# Notebook: a nanobody against ribosomal protein uL23

The target is the large ribosomal subunit protein uL23 from an unclassified Maricaulis; the sequence may be one domain of it. Proteins of this family sit on ribosomal RNA in the large subunit.

Target sequence: MSVAARHYDVILSPVFTEKSTLLEEGKNAFYVPVSATKKEIKEAVEAIWAHEKKTVVAVNTIKIHGKVKRFRGMLGKRNDQKKAIVTFEDGKSLDLTGDF

The binder is a nanobody, a single antibody domain that reaches its target mainly through three loops, CDR1 to CDR3.

Starting binder sequence: DVQLVESGGGLVQPGGSLRLSCAASGRSISYAVSGWFRQAPGKEREFVVAINPKGKTKDAVSLEGRFTISRDNAKNTVYLQINSLRPEDTAVYYCASILFYSGRSPLPEEVYDYWGQGTLVTVSS

Computed backbone of the complex, before any changes:
Amino acid sequence: MSVAARHYDVILSPVFTEKSTLLEEGKNAFYVPVSATKKEIKEAVEAIWAHEKKTVVAVNTIKIHGKVKRFRGMLGKRNDQKKAIVTFEDGKSLDLTGDF
Amino acid sequence: DVQLVESGGGLVQPGGSLRLSCAASGRSISYAVSGWFRQAPGKEREFVVAINPKGKTKDAVSLEGRFTISRDNAKNTVYLQINSLRPEDTAVYYCASILFYSGRSPLPEEVYDYWGQGTLVTVSS
């Protein structure tokens, strides 16, 4: 049941604050590195949840601009994020927080 | 890359209590299922209890509720409180984690991605 470490480098965390309508549309959202490609995201999701036998048919990415902070007139470091919305072939989302 | 390190094991008297800790490093376990397993001498490793990201728990019915799991997300640590200790509770206790949970049973050890090296609990007889 081991998953190659590179896939956990692509999927950073689930996004639990997304609206429930994504779940009803057979989609899940994840934070991913800004550099992650759609191919890498599809492969990581399919590998991490291989036991669910899910096929990813679409990946849509959204870049989220980091907050710009000022200290004594200097711009702070930007912490850009990327969100991936993954769509599954069977129209059913993963239950990432369900009961046992 | 998650590392799990158990601690708190030792020698205890029957009827006593013990709290085990499982410190996680490398990645947050707040999205994970965390579980405890144990292996008594000469026996197969068995499921004790698990907790999911919402804080719901499932325990082995045969253990009669004497084993309570909890989690402190700020410390990235999972605990096992063992009460009313019996000699048959003597075992190596293992912490385990399913990093990204998706609604499967936590009972089979095969579903867990990461394991600690274990901590020995000995209950005198």
């Amino acid at each position: 049941m081991s998953v190659a470490a590179r896939h956990y480098d692509v999927i950073l965390s689930p996004v639990f604050t997304e609206k429930s309508t994504l779940l009803e549309e057979g989609k899940n959202a994840f934070y991913v590195p800004v550099s992650a490609t759609k191919k890498e995201i599809k492969e990581a999701v399919e590998a991490i949840w291989a036991h669910e036998k899910k096929t990813v048919v679409a990946v849509n990415t959204i870049k989220i601009h980091g907050k710009v902070k000022r200290f004594r007139g200097m711009l702070g470091k930007r912490n850009d994020q990327k969100k991936a919305i993954v769509t599954f072939e069977d129209g059913k989302s993963l239950d990432l927080t369900g009961d046992f | 890359d998650v590392q799990l390190v158990e601690s708190g094991g030792g020698l205890v008297q029957p009827g006593g209590s013990l709290r085990l800790s499982c410190a996680a490093s490398g990645r947050s376990i707040s999205y994970a299922v965390s579980g405890w397993f144990r292996q008594a001498p000469g026996k197969e490793r068995e499921f004790v209890v698990a907790i999911n990201p919402k804080g719901k728990t499932k325990d082995a019915v045969s253990l009669e509720g004497r084993f309570t799991i909890s989690r402190d997300n700020a410390k990235n640590t999972v605990y096992l409180q063992i009460n009313s200790l019996r000699p048959e509770d003597t075992a190596v206790y293992y912490c385990a984690s399913i990093l990204f949970y998706s609604g499967r049973s936590p009972l089979p050890e095969e579903v867990y991605d990461y394991w600690g090296q274990g901590t020995l609990v000995t209950v005198s007889s």

Numbering is sequential along each chain, not an antibody scheme. Structures and binding changes alike are computed here; nothing has been measured.

The modelled site has three parts: target residues Y8 to P14, the helix around I48 to E52, and the tail from T97 to F100. Binder F100, in CDR3, fills the greasy middle, touching target Y8, I11, L12, P14 and W49 among others. Binder R27 hydrogen-bonds to the target backbone at Y8, I11 and L12. Binder K56 forms a salt bridge with target D99, and several binder residues surround target F100.

Each mutant is compared with the baseline, the running best design.

## 1. T57D

With T57D in place, predicted binding to the target is about the same as for the baseline, which stays unchanged. T57 sits in CDR2, at the edge of the interface, and makes only slight contact with target F100. D57 does no more. Binder Y31 gains a hydrogen bond to the backbone of target L12, with no visible benefit. A likely reason for the small effect is that the new charge has little to act on here.

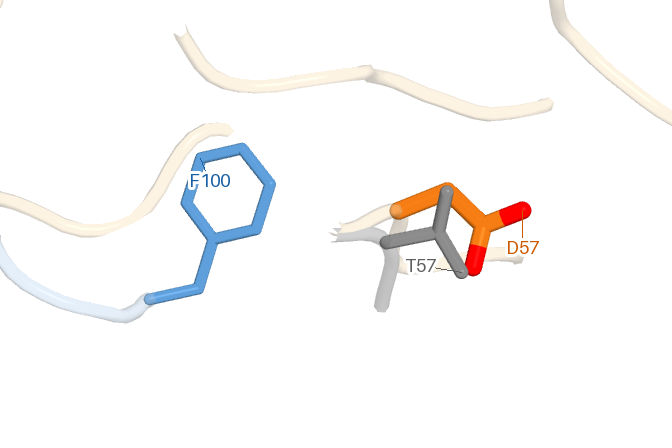
Close-up of T57D, with the old side chain gray, the new one orange and target F100 blue. Throughout, dashed lines are the polar contacts of just the one model drawn; a bond that most other predictions lack is treated as absent in the text.

## 2. Y101D + P106V

By the model's reckoning, the Y101D + P106V mutant is a weaker binder than the baseline, which stays. Both swaps are in CDR3, where Y101 and P106 each rest against target F100. The mutant's pose is too uncertain to read new contacts from. One plausible cost is trading an aromatic ring for a charge beside a greasy phenylalanine, but the two swaps are not separated.

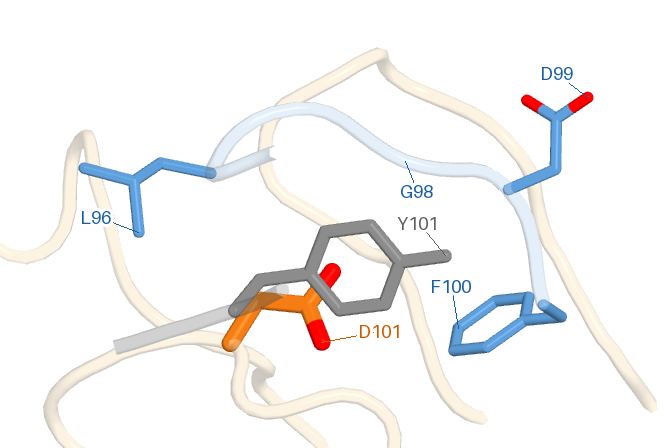
Close-up of Y101D, with target residues L96, G98, D99 and F100.

## 3. R27A + V33L

Consequence of R27A + V33L: weakened binding, as predicted, so the baseline stays. Both positions are in CDR1. R27 loses its hydrogen bonds to the backbone of target Y8, I11 and L12, and A27 makes no lasting contact. L33 still touches target F100, as V33 did. The contacts point to R27A, since alanine has no polar group to replace arginine's, though the pair was only tried together.

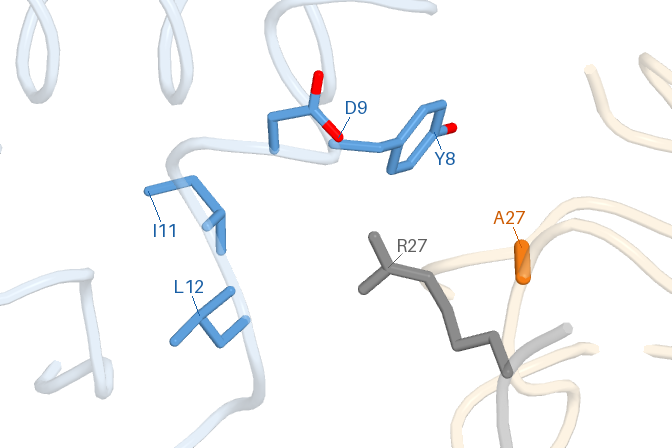
Close-up of R27A, with target residues Y8, D9, I11 and L12.

## 4. N52D + D113T

With N52D + D113T in place, predicted binding to the target is stronger than for the baseline, and both swaps are carried forward. In CDR2, N52 hydrogen-bonds to the backbone of target G98; D52 bonds to the backbone of F100 instead and also touches D99. In CDR3, D113 bonds to target Y8, while T113 bonds to the backbone of V3 and touches A5 and Y8. Both new side chains are still polar enough to hydrogen-bond, which may be why they fit. Which swap matters more is unresolved.

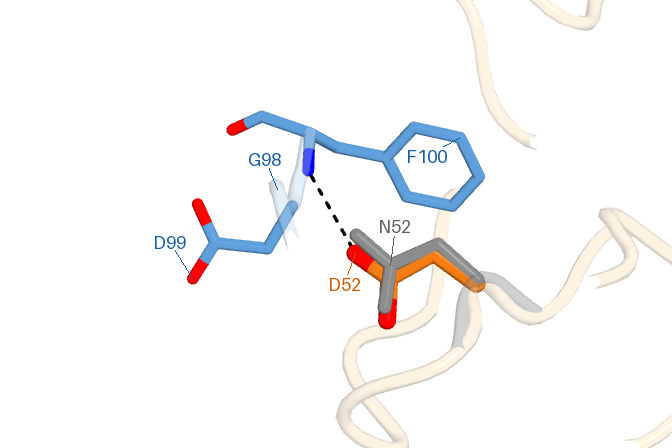
Close-up of N52D, the old binder laid onto the new pose, with target residues G98, D99 and F100.

## 5. Y31E + V111I

By the model's reckoning, the Y31E + V111I mutant is a weaker binder than the baseline, which stays. In CDR1, Y31 lies against target P14 and F16; E31 keeps only F16. V111, in CDR3, merely grazes target S2, and I111 loses even that. Binder R27 also gives up its bond to the backbone of I11. A charged side chain is probably a poor substitute for an aromatic one beside proline and phenylalanine, though V111I may contribute.

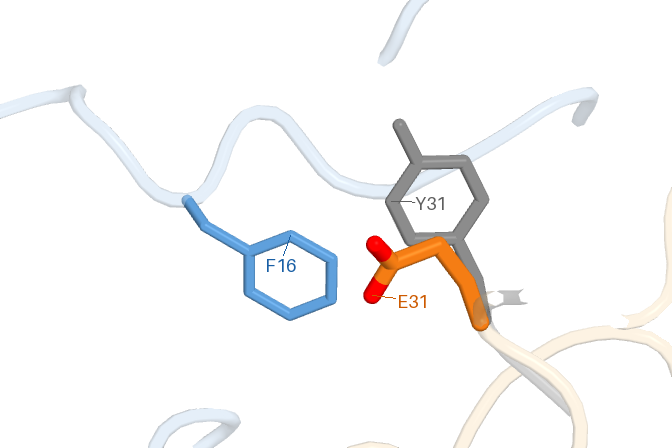
Close-up of Y31E, the old binder laid onto the new pose, with target residue F16.

## 6. I51Y + S102F

Consequence of I51Y + S102F: much weaker binding, by prediction, and the baseline stays. I51, in CDR2, sits at the fringe of target F100. S102, in CDR3, is small and rests on target W49. The model cannot place the mutant reliably, so there are no new contacts to discuss. Both swaps add a bulky ring, and crowding is a reasonable suspicion; neither can be blamed alone.

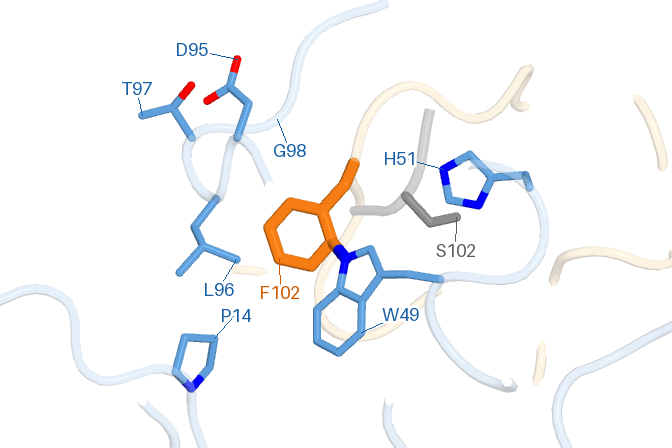
Close-up of S102F, with target residues P14, W49, H51, D95, L96, T97 and G98.

## 7. E110R

With E110R in place, predicted binding to the target is far weaker than for the baseline, which stays. E110 is in CDR3, lightly touching target M1 and S2. R110 actually makes firmer contact with M1, yet binder D52 loses its contact with target D99, and K54 loses T97. The swap reverses the charge at this position, which is the likeliest source of the trouble; more contact with M1 does not make up for it.

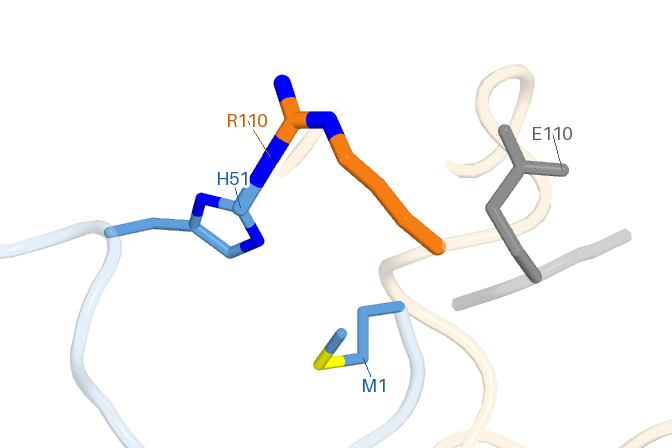
Close-up of E110R, with target residues M1 and H51.

## 8. R27Y + L99F

By the model's reckoning, the R27Y + L99F mutant is a far weaker binder than the baseline, which stays. R27, in CDR1, holds the backbone of target Y8, I11 and L12 through hydrogen bonds; L99, in CDR3, leans on Y8. No trustworthy pose emerges for the mutant. Tyrosine lacks arginine's charge and has less capacity for several hydrogen bonds, a possible reason, but L99F changes a contact residue too.

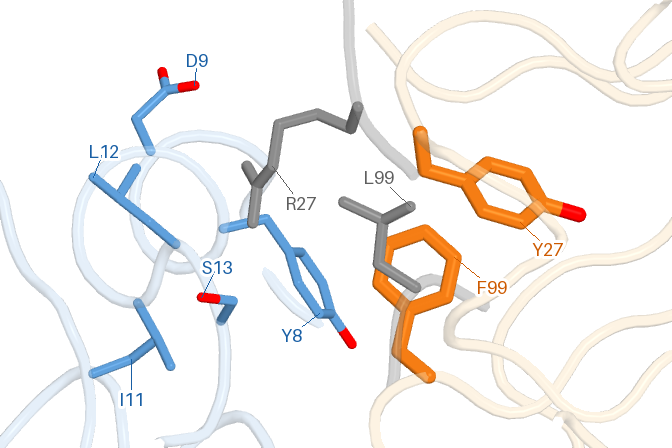
Close-up of R27Y and L99F, with target residues Y8, D9, I11, L12 and S13.

## 9. I98N + S102N

Consequence of I98N + S102N: strengthened binding, as predicted, and both swaps join the baseline. Both are in CDR3. Position 98 only skims target Y8 before and after. N102 keeps S102's contact with target W49 and adds a hydrogen bond to the backbone of I48. Binder E110 now settles against M1, while R104 loses a bond to the backbone of A47. The added polar reach of N102 may help, but the share owed to I98N is unknown.

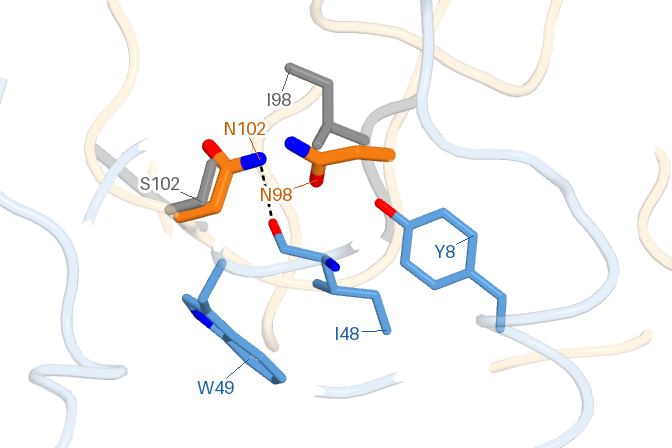
Close-up of I98N and S102N, with target residues Y8, I48 and W49.

## 10. N102Q + T113D

With N102Q + T113D in place, predicted binding to the target is far weaker than for the baseline, which stays. Q102 gains a bond to target Y8 and contact with I48, but drops N102's bond to the I48 backbone. D113 bonds to Y8 and gives up V3 and A5. Meanwhile binder R27 loses its bonds to the backbone of Y8 and I11. The longer glutamine may disturb a close fit, but two swaps are mixed here.

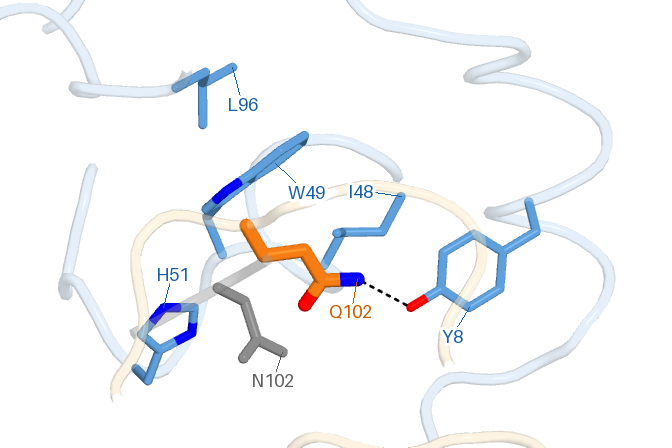
Close-up of N102Q, with target residues Y8, I48, W49, H51 and L96.

## 11. P53G + N98S

By the model's reckoning, the P53G + N98S mutant is a far weaker binder than the baseline, which stays. P53, in CDR2, rests on target T97; G53 has no side chain to do so. In CDR3, S98 gains a hydrogen bond to Y8, where N98 had only slight contact. Binder N102 loses its bond to the I48 backbone. The lost proline surface is one candidate cause, not a proven one.

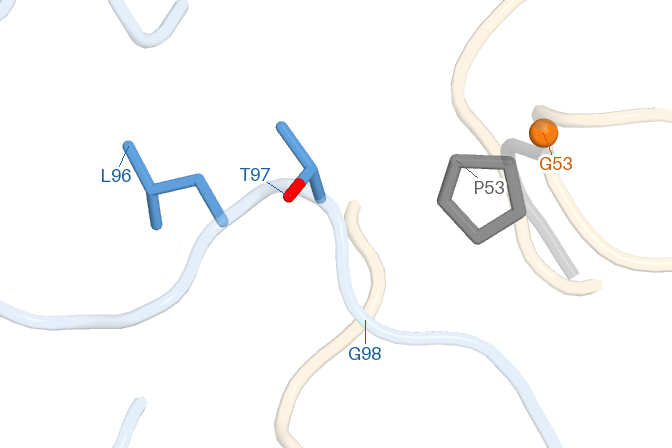
Close-up of P53G, with target residues L96, T97 and G98.

## 12. T113D

Consequence of T113D: preserved binding, in the model's estimate, with T113 kept in the baseline. D113 holds T113's bond to the backbone of target V3 and adds one to Y8, but loses contact with A5. Elsewhere, N102 loses its bond to the I48 backbone, and E110 its contact with M1. Both side chains can hydrogen-bond, which probably explains the tolerance. It also casts suspicion on N102Q in the earlier N102Q + T113D mutant.

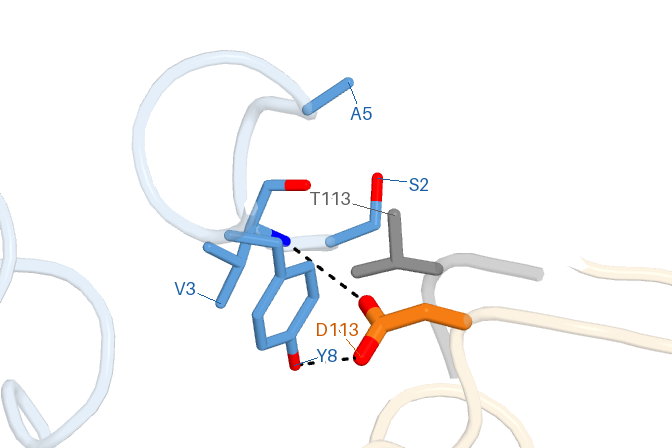
Close-up of T113D, with target residues S2, V3, A5 and Y8.

## 13. P53L + T113K

With P53L + T113K in place, predicted binding to the target is far weaker than for the baseline, which stays. P53 touches target T97 from CDR2; T113 bonds to the V3 backbone and touches A5 and Y8 from CDR3. The mutant has no dependable pose. Lysine is much longer than threonine and carries a charge, so it may not fit, but P53L is an equal suspect.

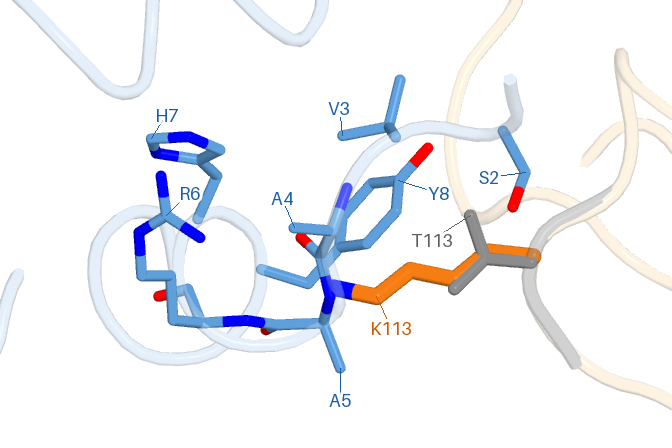
Close-up of T113K, the variant laid onto the earlier design's pose, with target residues S2, V3, A4, A5, R6, H7 and Y8.

## 14. T113A

By the model's reckoning, the T113A mutant is a far weaker binder than the baseline, which stays. A113 still touches target Y8 but loses the bond to the V3 backbone and the contact with A5. Binder N102 also loses its bond to the I48 backbone. Alanine's side chain cannot hydrogen-bond, which is the probable cost, and this time no second swap clouds the reading.

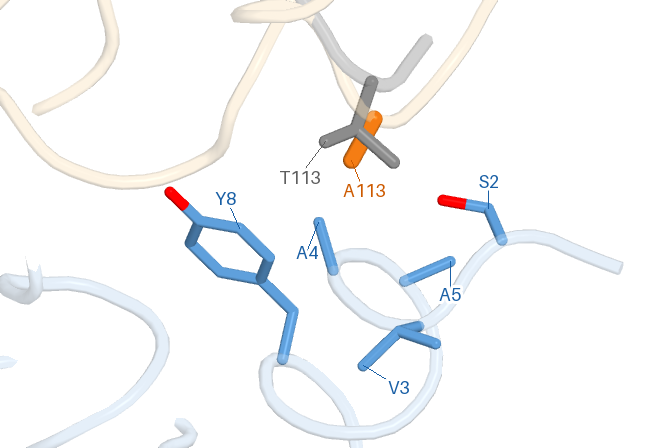
Close-up of T113A, with target residues S2, V3, A4, A5 and Y8.

## 15. E110D + Y112L

Consequence of E110D + Y112L: weakened binding, by prediction, and the baseline stays. Both positions are in CDR3. D110 no longer holds target M1, and L112 loses Y112's faint contact with S2. Further off, K56 loses its salt bridge with target D99, and R104 its contact with H51. Losing that charge pairing could contribute, but the contacts do not say which swap is responsible.

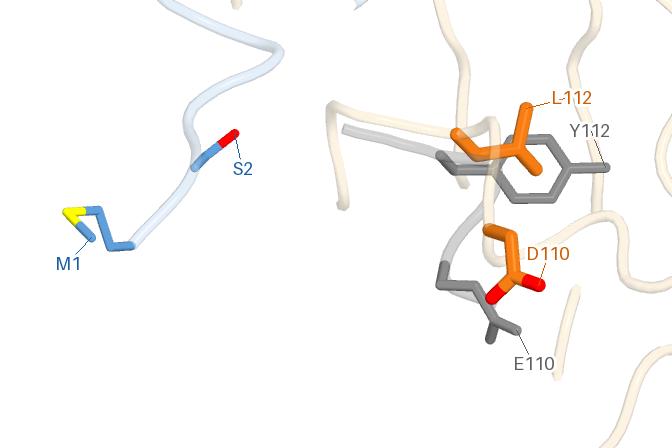
Close-up of E110D and Y112L, with target residues M1 and S2.

## 16. P53L + R104K

With P53L + R104K in place, predicted binding to the target is far weaker than for the baseline, which stays. P53 sits on target T97, and R104, in CDR3, on H51. The mutant's placement is unreliable. R104K keeps the positive charge, so leucine's different shape at 53 may be the larger problem, though this pair cannot settle it.

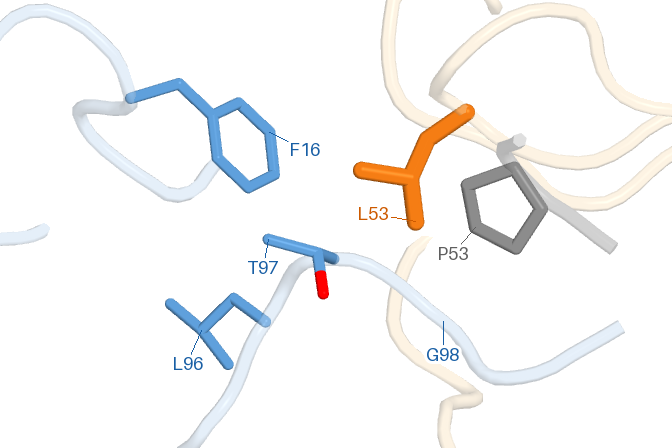
Close-up of P53L, with target residues F16, L96, T97 and G98.

## 17. E110D

By the model's reckoning, the E110D mutant is a stronger binder than the baseline, and D110 is carried forward. E110 only rests against target M1; D110 hydrogen-bonds to the M1 backbone and touches both M1 and S2. The shorter acid apparently fits better while keeping the negative charge. In E110D + Y112L, then, Y112L looks like the harmful partner, although Y112's slight contact does not explain why.

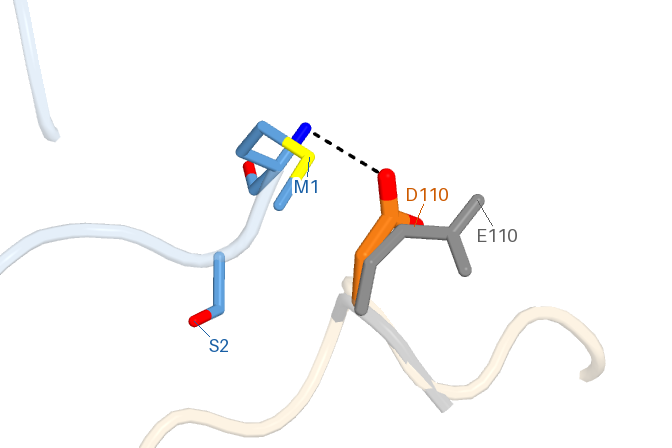
Close-up of E110D, with target residues M1 and S2.

## 18. A50Y + Y101S

Consequence of A50Y + Y101S: much weaker binding, as predicted, and the baseline stays. A50, in CDR2, touches target F100, and so does Y50. In CDR3, Y101 makes a backbone hydrogen bond to W49 and rests on G98; S101 loses the bond and nearly all the contact. A new salt bridge between binder K54 and target D99 does not rescue the mutant. The lost tyrosine surface may matter, as may the bulk added at 50.

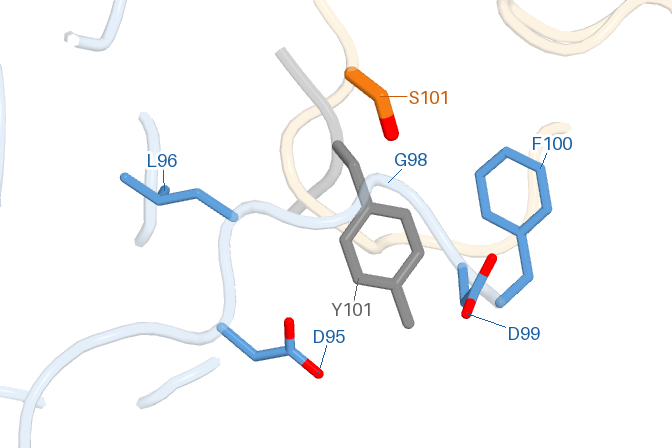
Close-up of Y101S, with target residues D95, L96, G98, D99 and F100.

## 19. S30E

With S30E in place, predicted binding to the target is about the same as for the baseline, which stays. Position 30, in CDR1, has no lasting target contact with either side chain. Binder D52 loses a bond to the D99 backbone, while K54 and K56 touch D99. Distance from the target probably explains the small effect.

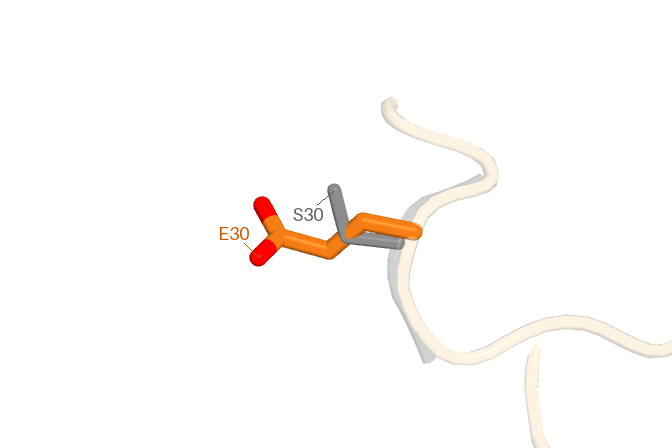
Close-up of S30E, where no target residue is close enough to be drawn.

## The final baseline

The best design carries N52D, I98N, S102N, E110D and D113T. It is predicted to bind far more strongly than the starting design, with a confidently modelled interface.

Final binder sequence: DVQLVESGGGLVQPGGSLRLSCAASGRSISYAVSGWFRQAPGKEREFVVAIDPKGKTKDAVSLEGRFTISRDNAKNTVYLQINSLRPEDTAVYYCASNLFYNGRSPLPEDVYTYWGQGTLVTVSS

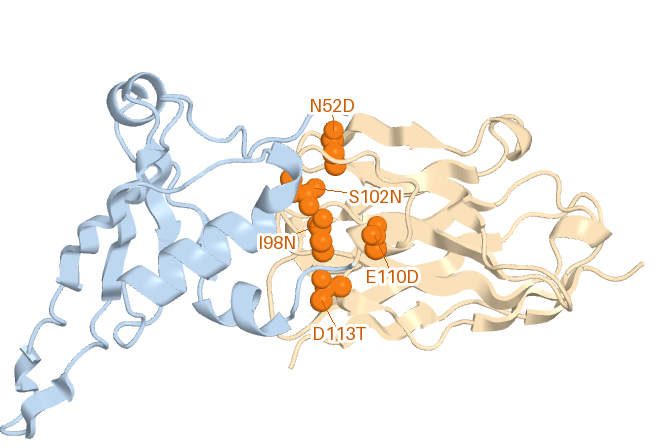
The whole final complex, target pale blue and binder pale orange, with side chains that differ from the start as orange spheres.

## What this target wants from a binder

The predictions favor a greasy center with polar contacts around it. Binder F100 fills the center against target Y8, I11, P14 and W49; it was never varied, so its importance is read from contacts alone.

Around it, position 27 favors arginine, which reaches three backbone sites; alanine and tyrosine both came with losses, each alongside another swap. Position 31 seems to want an aromatic residue near P14 and F16. Y101 is best left alone, since both replacements fared worse, again in pairs.

Near target M1, position 110 wants a short acid: aspartate beats glutamate, and arginine is far worse. Near V3, position 113 needs a side chain that can hydrogen-bond: threonine and aspartate are about equal, while alanine fails badly. At 102, asparagine is the favored choice; glutamine looks too long and phenylalanine too bulky, though neither was tested alone.

Beside the target's tail, D52 came in with a gain, and K56 pairs its charge with D99. Keep P53: glycine and leucine appeared only in much weaker mutants, always with a partner. Positions 30 and 57 tolerate an acid but offer little.

Avoid reversing the charge at 110, removing the polar group at 113, or counting contacts as proof: several mutants gain some and are still predicted to bind worse.